Biochemist: The target is a ribosomal protein N-acetylase, an acetyltransferase from Pseudonocardiaceae: MEPVEINAGEYYLRQLRADRLLDDRPALISAFADPLLRALGPDYAVDTLADADAYVRRRAEEWASDRRCSWAVAEPTTGELLGEVGLADLDLANGTADVTVWVAPARRRTGLASTVVDTAVRFGFGALDLREVACSHAADDAASRAVAQRCGFTPRDSDGNEVRWGRRPSGA

The starting nanobody, numbered sequentially, is: QLQLVESGGGLVQAGGSMRLSCAASGSIFGRRMGWHRQAPGKQRELVAAINRGNTYYDDSVKGRFTISRDNTKNTVYLQMNSLKVEDTAVYYCARYISFMGIHTYWGQGTQVTVSS

Structure prediction before any mutation:
């Protein structure tokens, strides 16, 4: 599908970019220098401009192939990259996706994750006709639990180490 | 605690086939699971992933490798056909948690050696 940009009030949701007018690559390298983000897996091992370029290109290819809808979370006035939100593991045939979010270390105060998660989920329901959006987190991750609760997710299951949540469209 | 235990690795001749298994200590239903590999002197790379009805394959293994799962046994499989010497690596099972970033649980790995 073609990428869609979203005005989320205090935040602007756009494609990741790596061009002479707007270049997210230095900010991606800086964000993924954080030990917490780097520890999440090899997909977040973004050390060089080449790694960051591959990251930006992969996100665009995922949009085109209906595998994932990803948005850079940008400060509307400056274009500063504040994080990323996405509808991952997109399954348009069955109407499902998982929501993902990360926030740049300097912007981890409050409200950003909840605002952009809610925005992405509403896009999934309204524009993609998704039947359900899920998220899951480690059982001891209080920050993720709080965001899931604030965004109106309800518990689906737990295996002692992981909690899985779901959200359906209103009136479904 | 979630545990992932790989098995089925070993020595195989080029052109041969091998099936890796990953037994999970908890339910894998509705979870994104995958296989990564790390060859000597190289970084660990994603080989295949599966979630619900969606699969992903690295271009180097498309048409030769198949990821599948058995939810009743909580087991993920990697069927590897037409093996090449370049497929020699330690193969790791992974389970992904993907809400606020991607958090990955790793197995200990199983060695696959492809000889000419």

Structural biologist: All structures and binding effects here are computed predictions, not experimental measurements.

Biochemist: Does the nanobody mutant with R52S and F99Y at least match its parent?

Structural biologist: No, it is predicted to fall short. In the parent, CDR2's R52 forms a salt bridge with target D98, while CDR3's F99 fills a largely hydrophobic pocket including target V99, V117, C135 and V147. The mutant has no reliable pose, and neither replacement can be singled out.

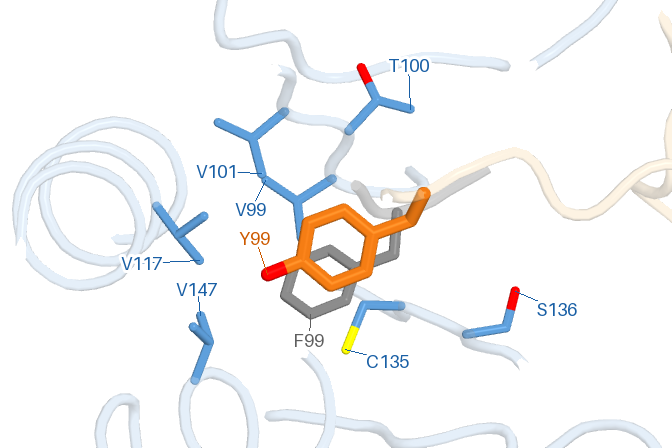
F99Y, with the old side chain gray, the new orange, and target residues including V99, V117 and C135 blue. In every panel, a dashed line is a polar contact in that particular model; only those that persist from model to model count as bonds in the text.

Biochemist: What does F99Y alone do to binding?

Structural biologist: Predicted binding weakens. No dependable pose emerges, but the pocket around F99 plausibly has little tolerance for an added polar hydroxyl.

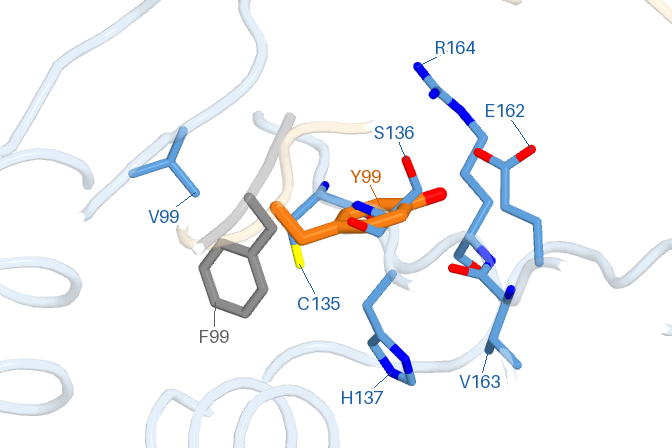
F99Y laid onto the parent's pose, with target V99, C135 and S136.

Biochemist: Are F99T, I102T and H103M likely to hurt?

Structural biologist: Yes, the model suggests so. Threonines replace the pocket-filling ring and an isoleucine resting against target Y44; binder H103 has no lasting contact to lose. The new arrangement is uncertain, though reduced hydrophobic burial could explain the result.

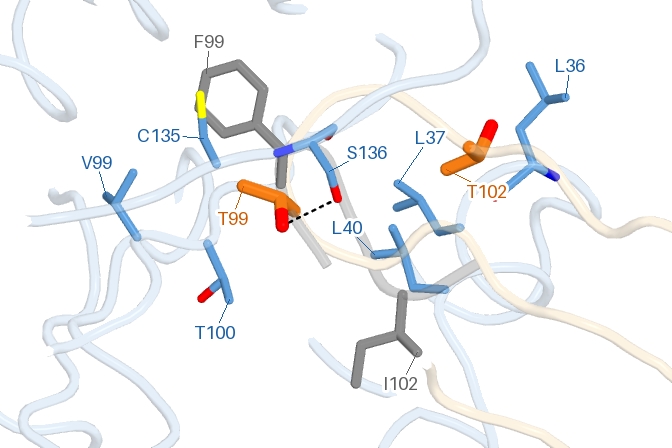
F99T and I102T, with target L36, L40, V99 and C135.

Biochemist: Is I97K at least as good as the parent?

Structural biologist: No, its computed binding is weaker. CDR3's I97 lies against target S136, H137 and E162. Lysine might seem suited to that glutamate, but the mutant cannot be placed reliably; burying a charge may cost too much.

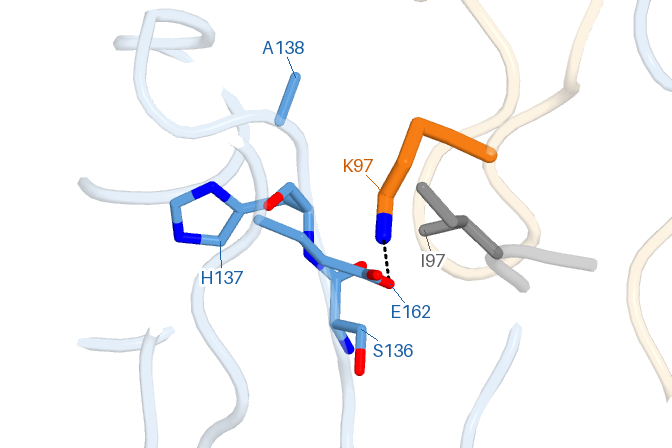
I97K, with target S136, H137, A138 and E162.

Biochemist: What consequence does R52S have by itself?

Structural biologist: Essentially none is predicted, so the parent stays. Serine loses the salt bridge to target D98 but also removes a positive charge near target R164. Those effects may cancel.

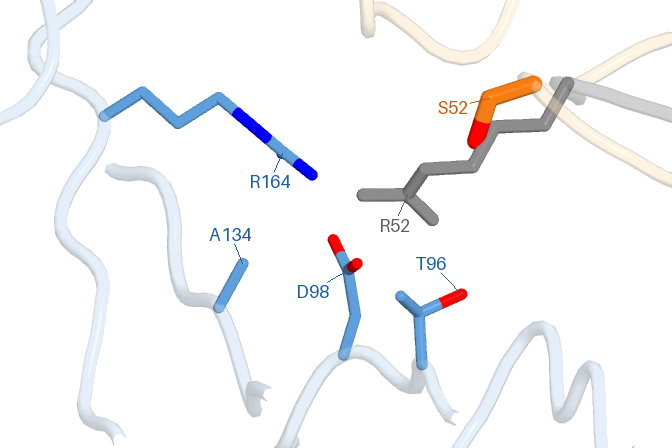
R52S, with target T96, D98 and R164.

Biochemist: Would F99Y, M100V and H103W harm the interaction?

Structural biologist: Yes, harm is predicted. Besides repeating the unfavorable tyrosine, this shortens binder M100, which nestles against target V101, A113, S144 and V147. Without a trustworthy pose, the contributions of valine and tryptophan remain unclear.

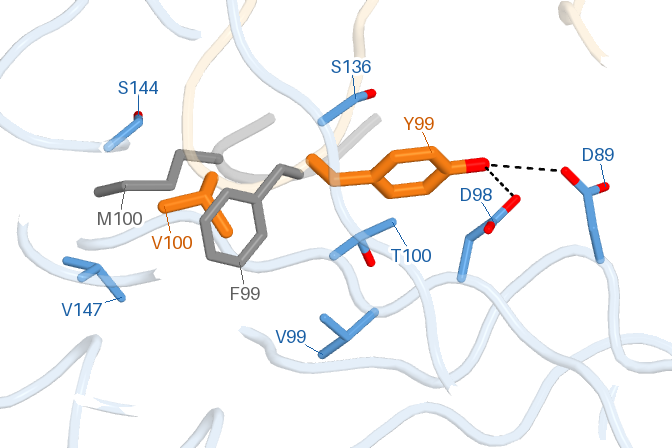
F99Y and M100V, with target V99, S144 and V147.

Biochemist: Does combining R52H, M100S and G101I hold up against the parent?

Structural biologist: No, modelled binding drops, and the new contacts are unresolved. Serine lacks methionine's hydrophobic reach, and isoleucine might crowd the spot where glycine grazes target L40 and V101.

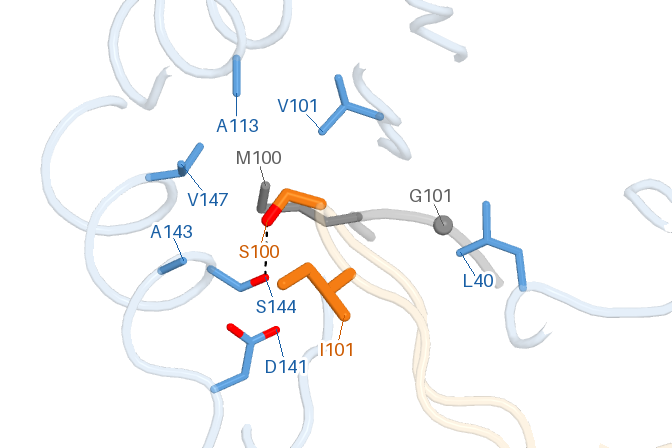
M100S and G101I, with target L40, V101 and V147.

Biochemist: How do R52Y, N54D and F99N affect binding?

Structural biologist: It is expected to weaken. Binder N54 hydrogen-bonds to target L90's backbone, and aspartate cannot act as a donor there. Position 99 also loses its ring. Either could matter, but the model settles on no clear pose.

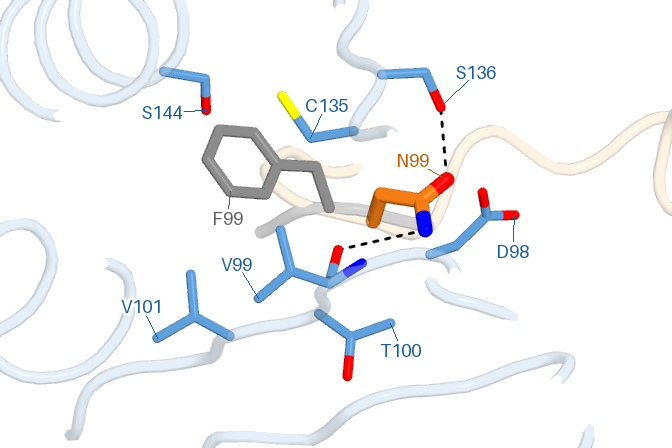
F99N, with target V99, V101, C135 and S144.

Biochemist: Are N51A, G53A and Y56N likely to hurt?

Structural biologist: No, they are predicted to help greatly, and this mutant becomes the parent. Binder A51 gives up a hydrogen bond to target D89 but stays against it, while the backbones of binder R52, A53 and N54 all gain hydrogen bonds to that aspartate. A53 also meets target D91, and N56 brushes target R67. CDR2 apparently seats better, though no single replacement can take the credit.

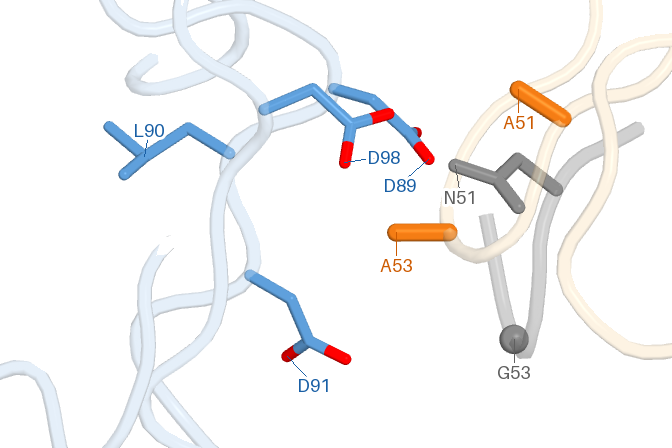
N51A and G53A, with target D89, L90 and D91.

Biochemist: Does a mutant with F29D, A51N and N56Y match this new parent?

Structural biologist: No, it falls far short in the prediction. Restored N51 only skims target D89, while binder Y56 and D29 make no persistent contact. Alanine may fit better at 51, but the accompanying replacements cloud that inference.

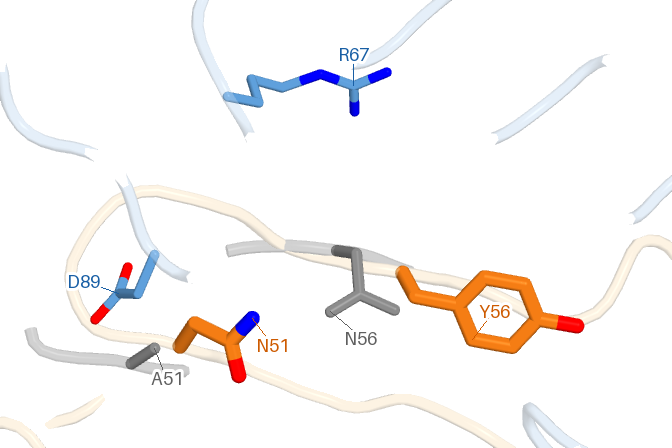
A51N and N56Y, with target R67 and D89.

Biochemist: What follows from R52H, N56W and F99L?

Structural biologist: Much weaker predicted binding. Histidine loses arginine's salt bridges to target D89 and D98, neighboring backbone bonds to D89 disappear, and tryptophan finds no steady partner. Leucine stays in the pocket but no longer reaches target V117 or A148, so both loops may contribute.

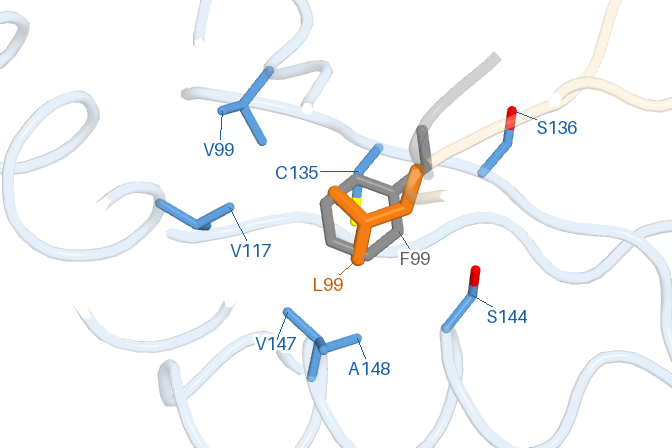
F99L, with target V99, V117, C135 and A148.

Biochemist: Would I97N and S98L damage the interaction?

Structural biologist: Yes, severely, according to the model. Binder S98 has only light contact in the parent, whereas I97 sits against target S136, H137 and E162. The mutant's placement is uncertain, but as with lysine, a polar residue at 97 may sacrifice useful packing.

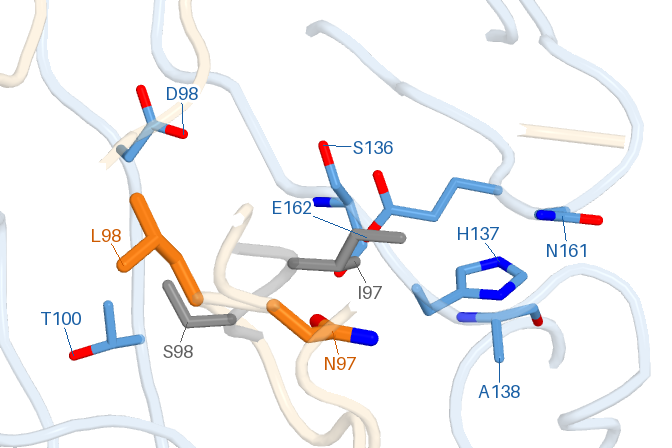
I97N and S98L, with target T100, S136, H137 and E162.

Biochemist: Do G30D and G101T clear the parent's bar?

Structural biologist: Yes, they are predicted to surpass it, and both carry forward. Binder position 101 trades a backbone hydrogen bond with target V101 for a hydrogen bond to target D141, a suitable partner for threonine's hydroxyl. D30, like the glycine, merely grazes target R164. Threonine seems the likelier contributor, but is not tested alone.

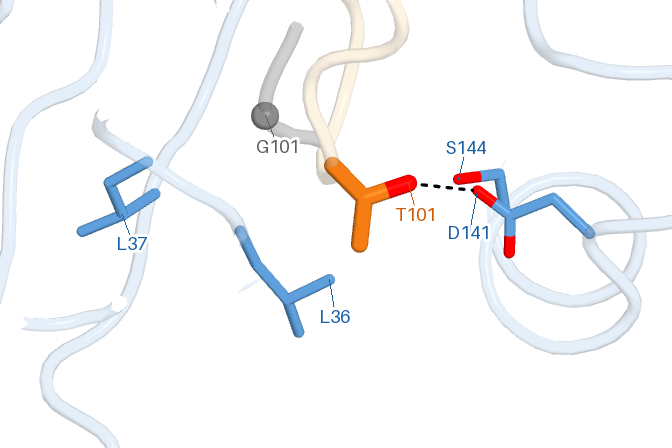
G101T, with target L36, D141 and S144.

Biochemist: What effect do N54F, N56S and F99I have?

Structural biologist: Computed binding becomes far weaker. Phenylalanine leans on target D89 but loses asparagine's hydrogen bonds to target R67, D89 and L90, and S56 loses faint contacts. Isoleucine keeps backbone pairing while losing packing against target valines, including V117 and V147, suggesting a poorly filled pocket.

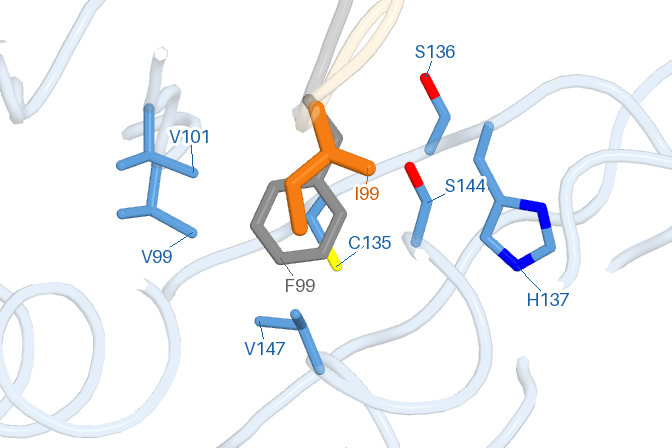
F99I, with target V99, C135, S136 and V147.

Biochemist: Are R31W and N56W likely to hurt?

Structural biologist: Yes, a large loss is predicted. CDR1's R31 forms salt bridges with target D157 and E162. W31 instead lies against target S136, E162 and R164, which probably cannot compensate. W56 hardly engages, and binder R52 loses its salt bridge to target D89.

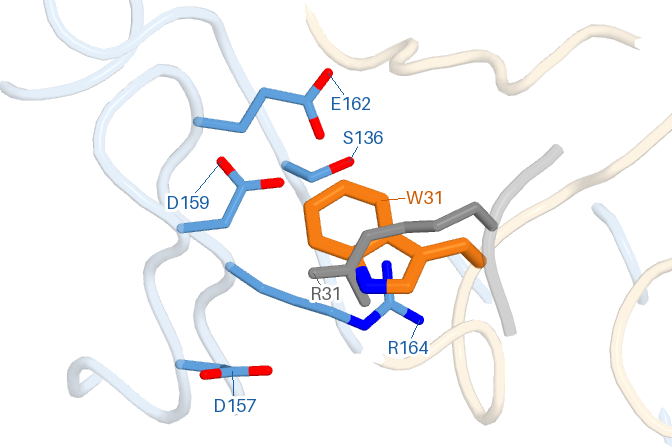
R31W, with target D157, E162 and R164.

Biochemist: Is R31E at least the parent's equal?

Structural biologist: No, its predicted binding is far weaker. Glutamate pairs with target R164, but forfeits arginine's salt bridges and sits near negatively charged target E162. Together with the tryptophan mutant, this suggests the acidic patch prefers a positive partner.

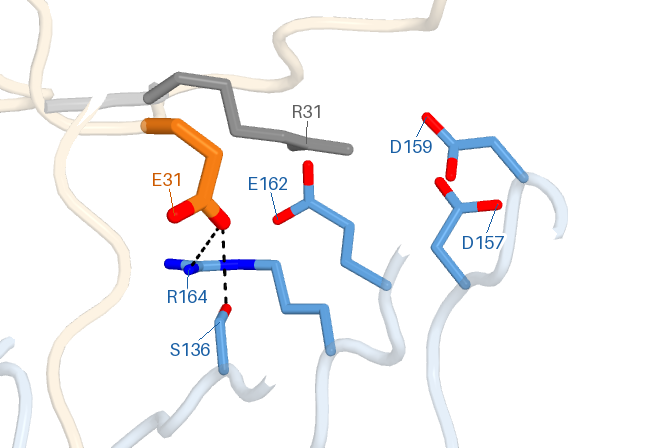
R31E, with target D157, D159, E162 and R164.

Biochemist: What does S98I do to binding?

Structural biologist: Modelled binding strengthens, making this the parent. Like serine, isoleucine only lightly contacts target T100 and S136, now also brushing target V99. Elsewhere, binder F29 gains a backbone hydrogen bond to target R164. These small changes do not clearly explain the gain.

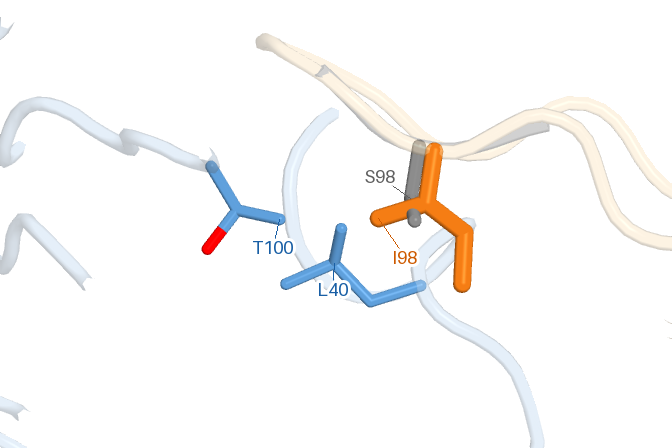
S98I, with target L40 and T100.

Biochemist: Would N54Y and I98N impair the interaction?

Structural biologist: Yes, they are expected to. Tyrosine rests against target R67 but loses asparagine's hydrogen bonds to target D89 and L90. N98 gains one to target Y44, apparently too little compensation, and binder R31 and R32 each lose a salt bridge.

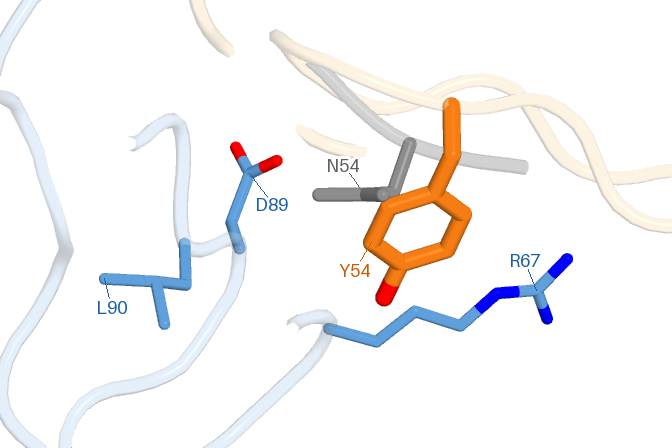
N54Y, with target R67, D89 and L90.

Biochemist: Which design is best overall?

Structural biologist: The one carrying G30D, N51A, G53A, Y56N, S98I and G101T, with a confidently modelled interface and far better predicted binding than the start: QLQLVESGGGLVQAGGSMRLSCAASGSIFDRRMGWHRQAPGKQRELVAAIARANTNYDDSVKGRFTISRDNTKNTVYLQMNSLKVEDTAVYYCARYIIFMTIHTYWGQGTQVTVSS

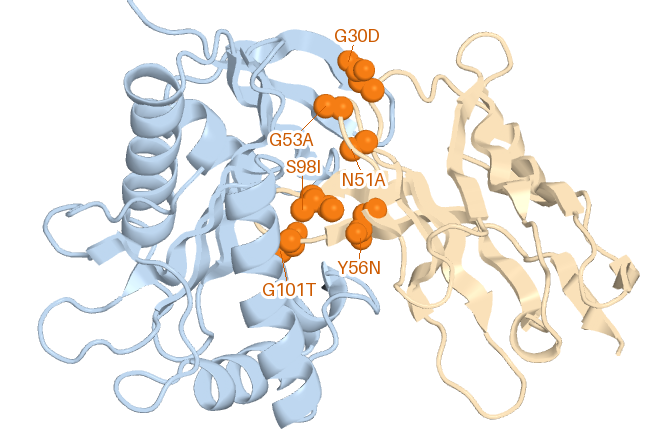
The final complex, with the target pale blue, the binder pale orange and side chains differing from the start as orange spheres.

Biochemist: So what does this target want from a binder?

Structural biologist: The predictions favor a hydrophobic CDR3, with phenylalanine at 99 filling the pocket and I97, I98 and M100 alongside. Around it, they favor polar partners: binder R31 facing target D157, D159 and E162, and binder T101 reaching target D141. In CDR2, they favor small alanines at 51 and 53, introduced together with N56, and a hydrogen-bonding N54 at target D89 and L90.

They disfavor tyrosine at binder position 99, lysine at 97 and glutamate at 31, each tested alone. Smaller residues at 99 or 100 and aromatics at 54 or 56 also look best avoided, though that evidence comes only from combined replacements.